User: A tryptophan on one of the target's strands marks the site for this antibody Fv. The target is a PH domain-containing protein from Erwiniaceae, possibly a single domain of it.

Target sequence: MRKRIPVSSVPDEENESEWISLIQRIIPKIETELTGSLLWYSQNAQYVPGSVKIISVEQTEPSGYKMTYSFCWNVFNACLDIDADETTIQSVNFESRPDALIFDFIDTERAAAADEL

Starting Fv: VH: QVQLVESGGGVVRPGRSLRLSCAASGFTLKGKLMNWVRQAPGKGLEWVAYIFNPEFDIYYRDSVKGRFTISRDDSKNTLYLQMNSLRTEDTAVYYCARMILPLYLGGRFEVNDDVWGLGTTVTVSS VL: DIVMTQSPLSLSVTPGEPASISCRSSQSLLDILGLNYLDWYLQKPGHSPQLLIYLGSSRASGVPDRFSGSGSGTEYTLKISRVEAEDVGVYYCMQSRKPPYTFGQGTKLEIK

The predicted pose of the binder on its target:
Amino acid sequence: MRKRIPVSSVPDEENESEWISLIQRIIPKIETELTGSLLWYSQNAQYVPGSVKIISVEQTEPSGYKMTYSFCWNVFNACLDIDADETTIQSVNFESRPDALIFDFIDTERAAAADEL
Amino acid sequence: QVQLVESGGGVVRPGRSLRLSCAASGFTLKGKLMNWVRQAPGKGLEWVAYIFNPEFDIYYRDSVKGRFTISRDDSKNTLYLQMNSLRTEDTAVYYCARMILPLYLGGRFEVNDDVWGLGTTVTVSS
Amino acid sequence: DIVMTQSPLSLSVTPGEPASISCRSSQSLLDILGLNYLDWYLQKPGHSPQLLIYLGSSRASGVPDRFSGSGSGTEYTLKISRVEAEDVGVYYCMQSRKPPYTFGQGTKLEIK
């Protein structure tokens, strides 16, 4: 799923710290999409609000970037005696435009059977 | 092609400082979880520290916390270990390593290749 | 800290015979997603460690199929179906489930 996020301006291509600062301010607008992979793990998985952390922003092609990030979540199920906290590391691709970032979020469908853990 | 080269080891007295360097080639350190591992003479492997994001994702073993600082310089593609207040028990060969890290992308996990340097020797003796 | 315990600490094997090394952790290395954060390394004499098995059972690139890993949770096994002279060295298990990462004590493998 592609989602367009308006921005006033974009940083120079190689200024990672400015990219991180910009994306840090827009995280509240995309937090749900960034953590949508939890639907593959468990219906009892609960995202820990505010736990998204940007690890890096790397340019992969002209106007194309990969952001690596982490977030925390937990599972509690008293019937199965499950009470666990986890941190997951993921990436998302995005493209820059003069006035927007276009994130390429993954669908919430299950992973292919060949990729099953 | 992918390589890690450590340098900066030497012989020093207790209480002194050393800075180890680890030059990476064939991949960029930015965005990678990087480790220091040490091995005392005749002993097993001992993990020392890692750095993932330099602002919040750094961990140390308890015995070096407060004395050692892991860092990296992305413009030089180099990992560092600043070792202050050195003790005789810090005597070891120090390796830098990129270890296996599962990363989810597109709903499946991928792993990086494991890469180790050749090590640099630190000797702390009076 | 998660304590890793290897057994045996020393192993002498006739070439062509199998070898088995066990590793036990003080806490489960299994995450909710089913990954086992247990890796096996070989350190040959005079060399840096090299990865053999990652995430419990996956063979690293270039590692012969005579090496296999099994186990889950707190108990793991590395097997060599037919030991060769080049397999001499010290074998380590390592956990990366939680920092601080920890190694087992090492198992020295020698040829009879």

How do the two meet?

Reply: All structures and binding outcomes here are computational estimates, with nothing measured. Numbering runs sequentially along each chain, without an antibody scheme.

That tryptophan, target Trp73, lies against VL Ile32 and Leu33. VH Tyr104 in CDR-H3 forms backbone hydrogen bonds with target Ile89 and Ser91, while CDR-H2 rests on the strand bearing target Ile55. Each mutant is compared with the template, meaning the best design so far.

User: Is VL I32N harmful or helpful?

Reply: Harmful, the prediction says, so isoleucine stays. This CDR-L1 residue nestles against target Trp73, Val75, Ala84 and Glu86, with a backbone hydrogen bond to Glu86. The mutant cannot be placed reliably, but polar asparagine probably suits this largely hydrophobic patch poorly.

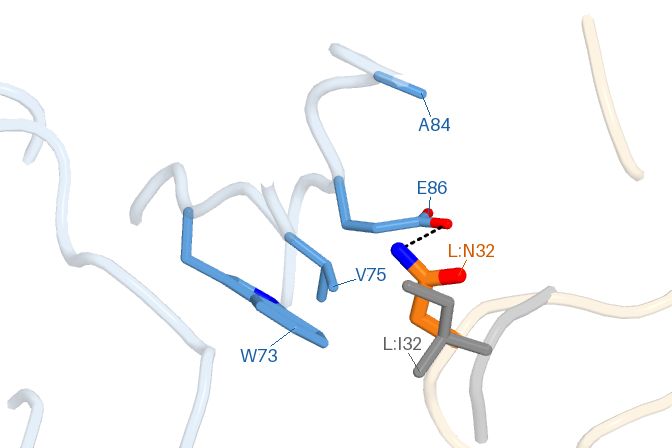
VL I32N, with the old side chain gray, the new one orange, and target Trp73, Val75, Ala84 and Glu86 blue. In every panel, a dashed line is a polar contact in that particular model; the text follows the consensus of the predictions, so the two can differ.

User: Up, down, or flat: how does VH L103V affect binding?

Reply: Up, as modelled, and this mutant becomes the template. Like leucine, valine at this CDR-H3 position touches target Ile89 and Gln90. Its shorter side chain may fit the strand more comfortably, although VH Phe56 loses contact with target Ile54.

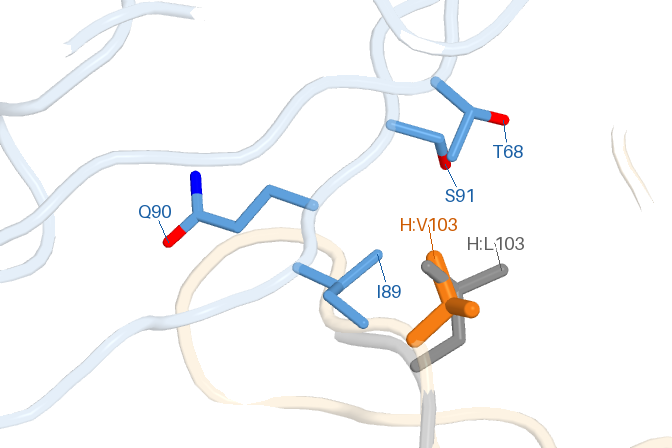
VH L103V beside target Thr68, Ile89, Gln90 and Ser91.

User: What's the binding outcome of VH F52L?

Reply: A predicted improvement, which is carried forward. Phenylalanine here in CDR-H2 contacts target Ile55 and Ile89, whereas leucine contacts only Ile55. Perhaps the ring is bulkier than this spot comfortably allows.

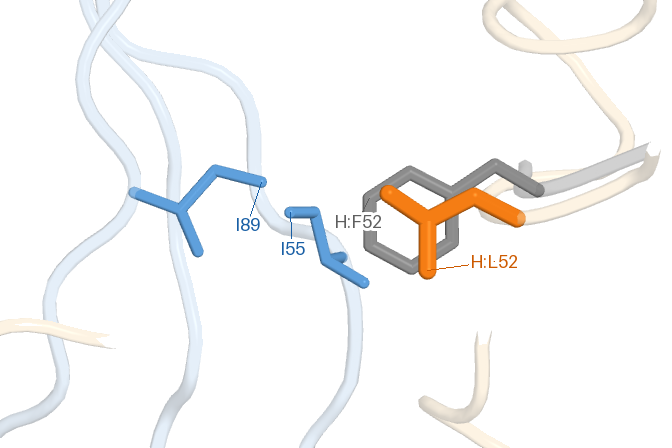
VH F52L beside target Ile55 and Ile89.

User: Does VH K30S harm or help?

Reply: It is predicted to help, and joins the template. The CDR-H1 lysine lies against target Glu16 and forms a salt bridge with it, while serine makes a hydrogen bond instead. A short polar side chain may cost less to hold in place than a long, flexible one.

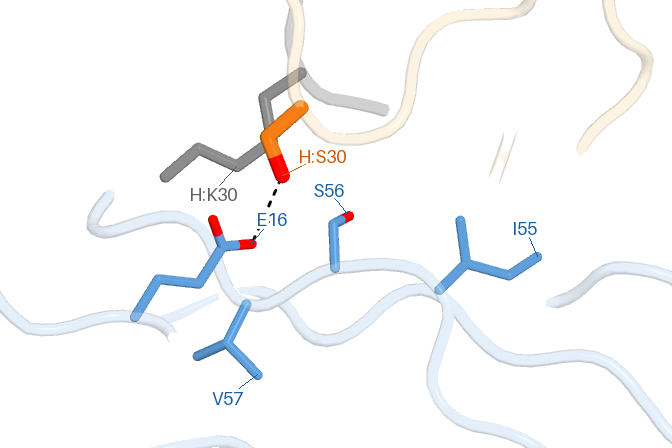
VH K30S with target Glu16, Ile55, Ser56 and Val57.

User: Does VH V111L send binding up, down, or leave it flat?

Reply: Down, by prediction, so valine remains. Neither side chain at this CDR-H3 position touches the target consistently, and the contacts do not explain the loss.

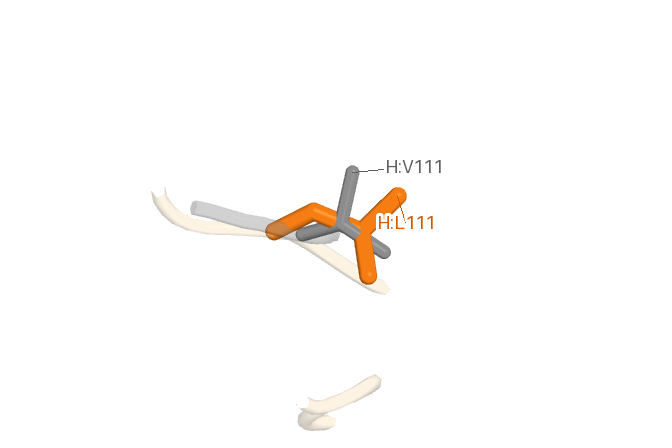
VH V111L, with no target residue near enough to draw.

User: What comes of VH L101P?

Reply: A large reduction in predicted binding, and the template keeps leucine. It rests on target Ile89, whereas the proline mutant has no dependable modelled placement. Proline restricts the backbone and lacks an amide hydrogen, so it may distort CDR-H3 as well as remove a hydrophobic contact.

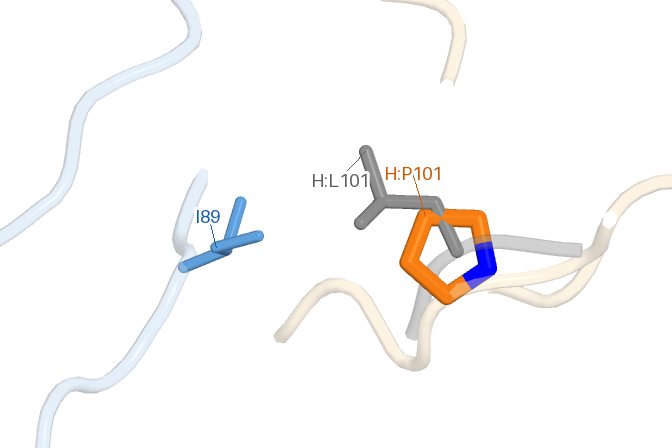
VH L101P beside target Ile89.

User: Is VH R108K harmful or helpful?

Reply: Neither, according to the prediction, so arginine stays. Both residues are positive, and neither holds a lasting contact with the target from this part of CDR-H3.

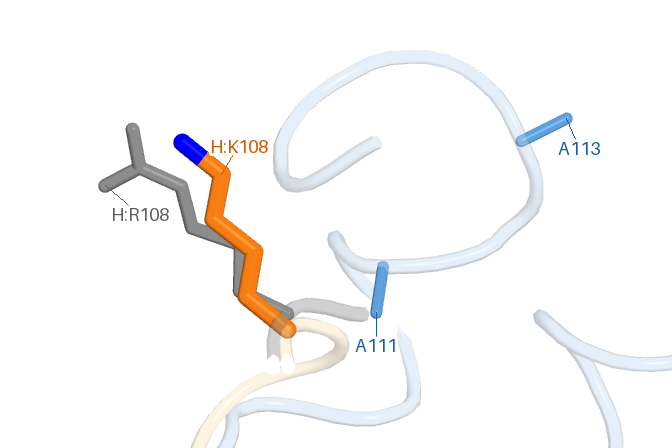
VH R108K near target Ala111 and Ala113.

User: Up, down, or flat for VH V103F?

Reply: Far down in computed binding, so valine is retained. Phenylalanine keeps the contact with target Ile89 but trades Gln90 for Ser91, and VH Leu105 gains contacts with target Ser91 and Val92. Added contact need not mean a better fit. With valine ahead of both leucine and phenylalanine, space here seems limited.

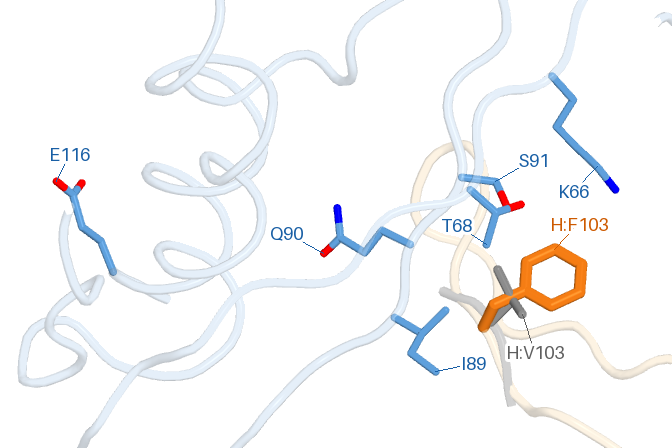
VH V103F among target Lys66, Thr68, Ile89, Gln90 and Ser91.

User: What's the outcome of VH L52T?

Reply: A large predicted reduction, leaving leucine in place. Leucine sits against target Ile55, which threonine only grazes. The Fv shifts, with VH Asn53 gaining a hydrogen bond to the target's Ile55 backbone and VH Leu105 meeting target Ser91. Threonine is probably too short and polar to replace the lost packing.

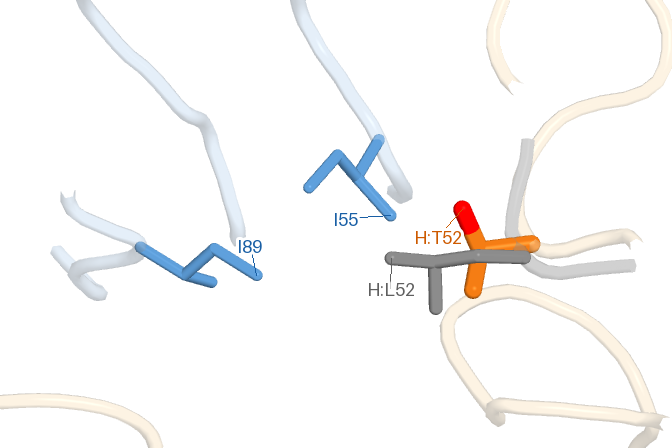
VH L52T beside target Ile55 and Ile89.

User: Is the VH E110Q mutation harmful or helpful?

Reply: Neither, as computed, and glutamate remains. It only brushes target Lys66 from CDR-H3, and glutamine makes no persistent contact, so the charge seems to contribute little in this template.

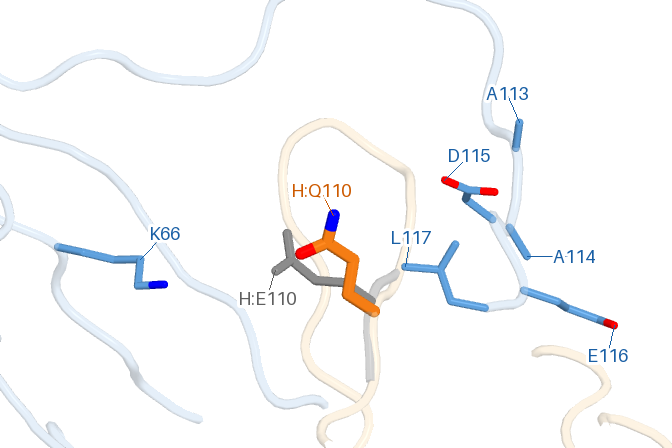
VH E110Q near target Lys66 and Ala113 through Leu117.

User: Is binding up, down, or flat with VL R97N?

Reply: Sharply down in the prediction, so arginine is kept. It forms a salt bridge with target Glu86, while the shorter, neutral asparagine finds no stable partner. VL Ile32 also loses its contact with target Ala84 and its backbone hydrogen bond to Glu86, suggesting that the bridge steadies the neighbouring loop too.

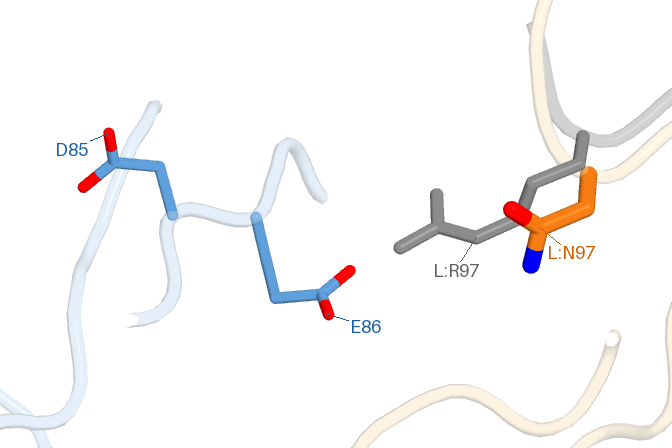
VL R97N beside target Asp85 and Glu86.

User: What does VH R108E do to binding?

Reply: No meaningful shift is predicted, and the template stands. Neither residue engages the target steadily. Since lysine and glutamate both fare about as well as arginine, charge appears unimportant here.

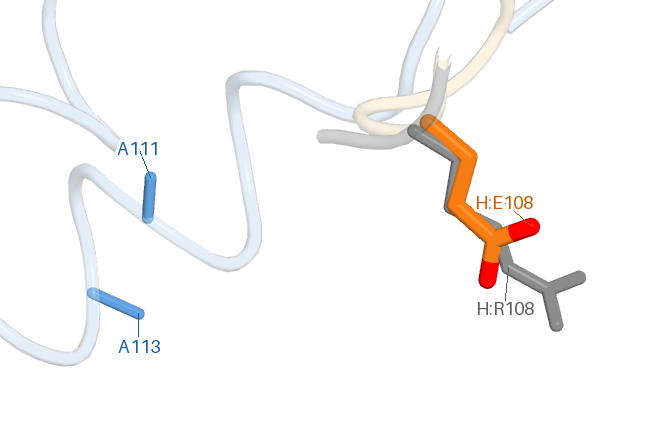
VH R108E near target Ala111 and Ala113.

User: Harmful or helpful: VH L52Y?

Reply: Very harmful, as modelled, so leucine stays. Tyrosine keeps the contact with target Ile55 and adds Ile89, much like the original phenylalanine. Both rings and the smaller threonine trail leucine, which points to a preference for a medium-sized aliphatic side chain.

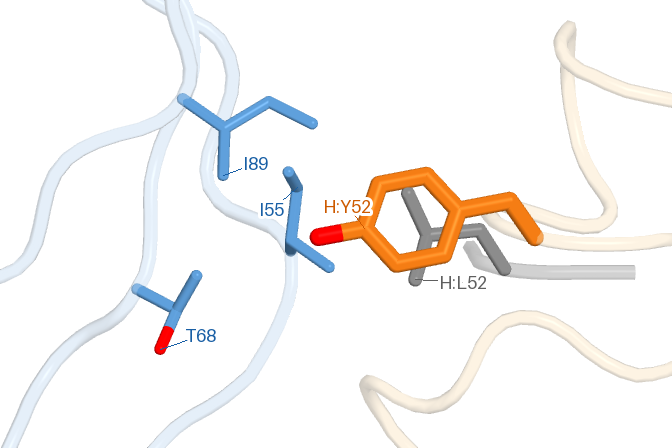
VH L52Y with target Ile55, Thr68 and Ile89.

User: Up, down, or flat: how does VH E110N fare?

Reply: Flat, by prediction, and the mutation is not kept. Asparagine gives up glutamate's glancing contact with target Lys66 at no evident cost, as glutamine does.

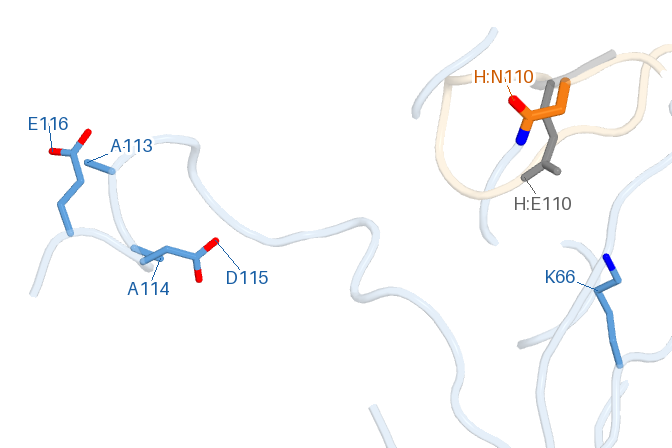
VH E110N near target Lys66 and Ala113 through Glu116.

User: What's the binding outcome of VH F109L?

Reply: A computed improvement, making this the template. Neither residue has a sustained target contact, but neighbouring VH Glu110 now forms a salt bridge with target Lys66. Leucine may act indirectly, letting CDR-H3 settle so that those charges meet.

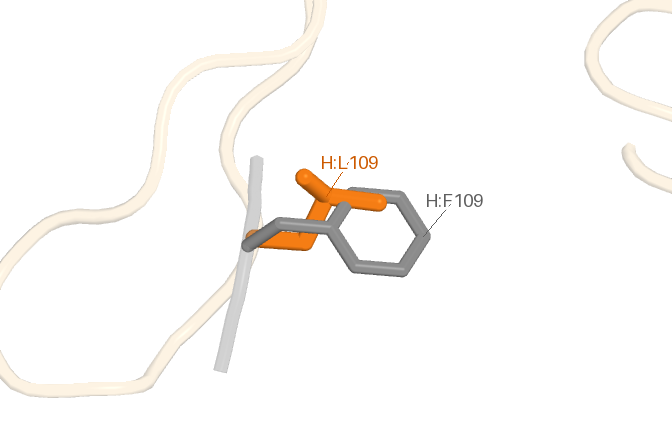
VH F109L, with no target residue within drawing range.

User: Which design is best overall?

Reply: The one carrying VH K30S+F52L+L103V+F109L, with VL unchanged. It is predicted to bind far better than the starting Fv, and its interface is modelled with confidence.

Final Fv: VH: QVQLVESGGGVVRPGRSLRLSCAASGFTLSGKLMNWVRQAPGKGLEWVAYILNPEFDIYYRDSVKGRFTISRDDSKNTLYLQMNSLRTEDTAVYYCARMILPVYLGGRLEVNDDVWGLGTTVTVSS VL: DIVMTQSPLSLSVTPGEPASISCRSSQSLLDILGLNYLDWYLQKPGHSPQLLIYLGSSRASGVPDRFSGSGSGTEYTLKISRVEAEDVGVYYCMQSRKPPYTFGQGTKLEIK

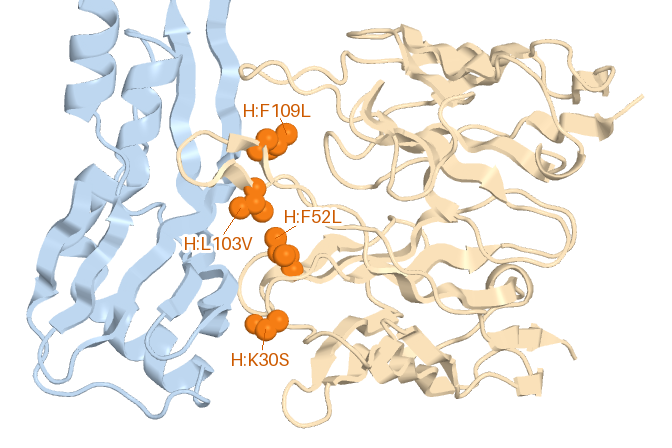
The whole final complex, with the target pale blue, the Fv pale orange and the side chains that differ from the start as orange spheres.

User: What does this target want from a binder?

Reply: The predictions favor hydrophobic side chains of carefully matched size: VH Leu52 against target Ile55, VH Leu101 and compact Val103 around target Ile89, and VL Ile32 on the patch around target Trp73. VL Leu33 and the backbone hydrogen bonds of VH Tyr104 also form part of the interface, though no mutant tests them.

Among polar contacts, they favor positive VL Arg97 opposite target Glu86 and small VH Ser30 beside target Glu16. Within CDR-H3 they prefer VH Leu109, possibly because it helps VH Glu110 reach target Lys66, while VH position 108 tolerates either charge.

They disfavor aromatic rings at VH 52 and 103, threonine at VH 52, proline at VH 101, leucine at VH 111, and asparagine at VL 32 or 97.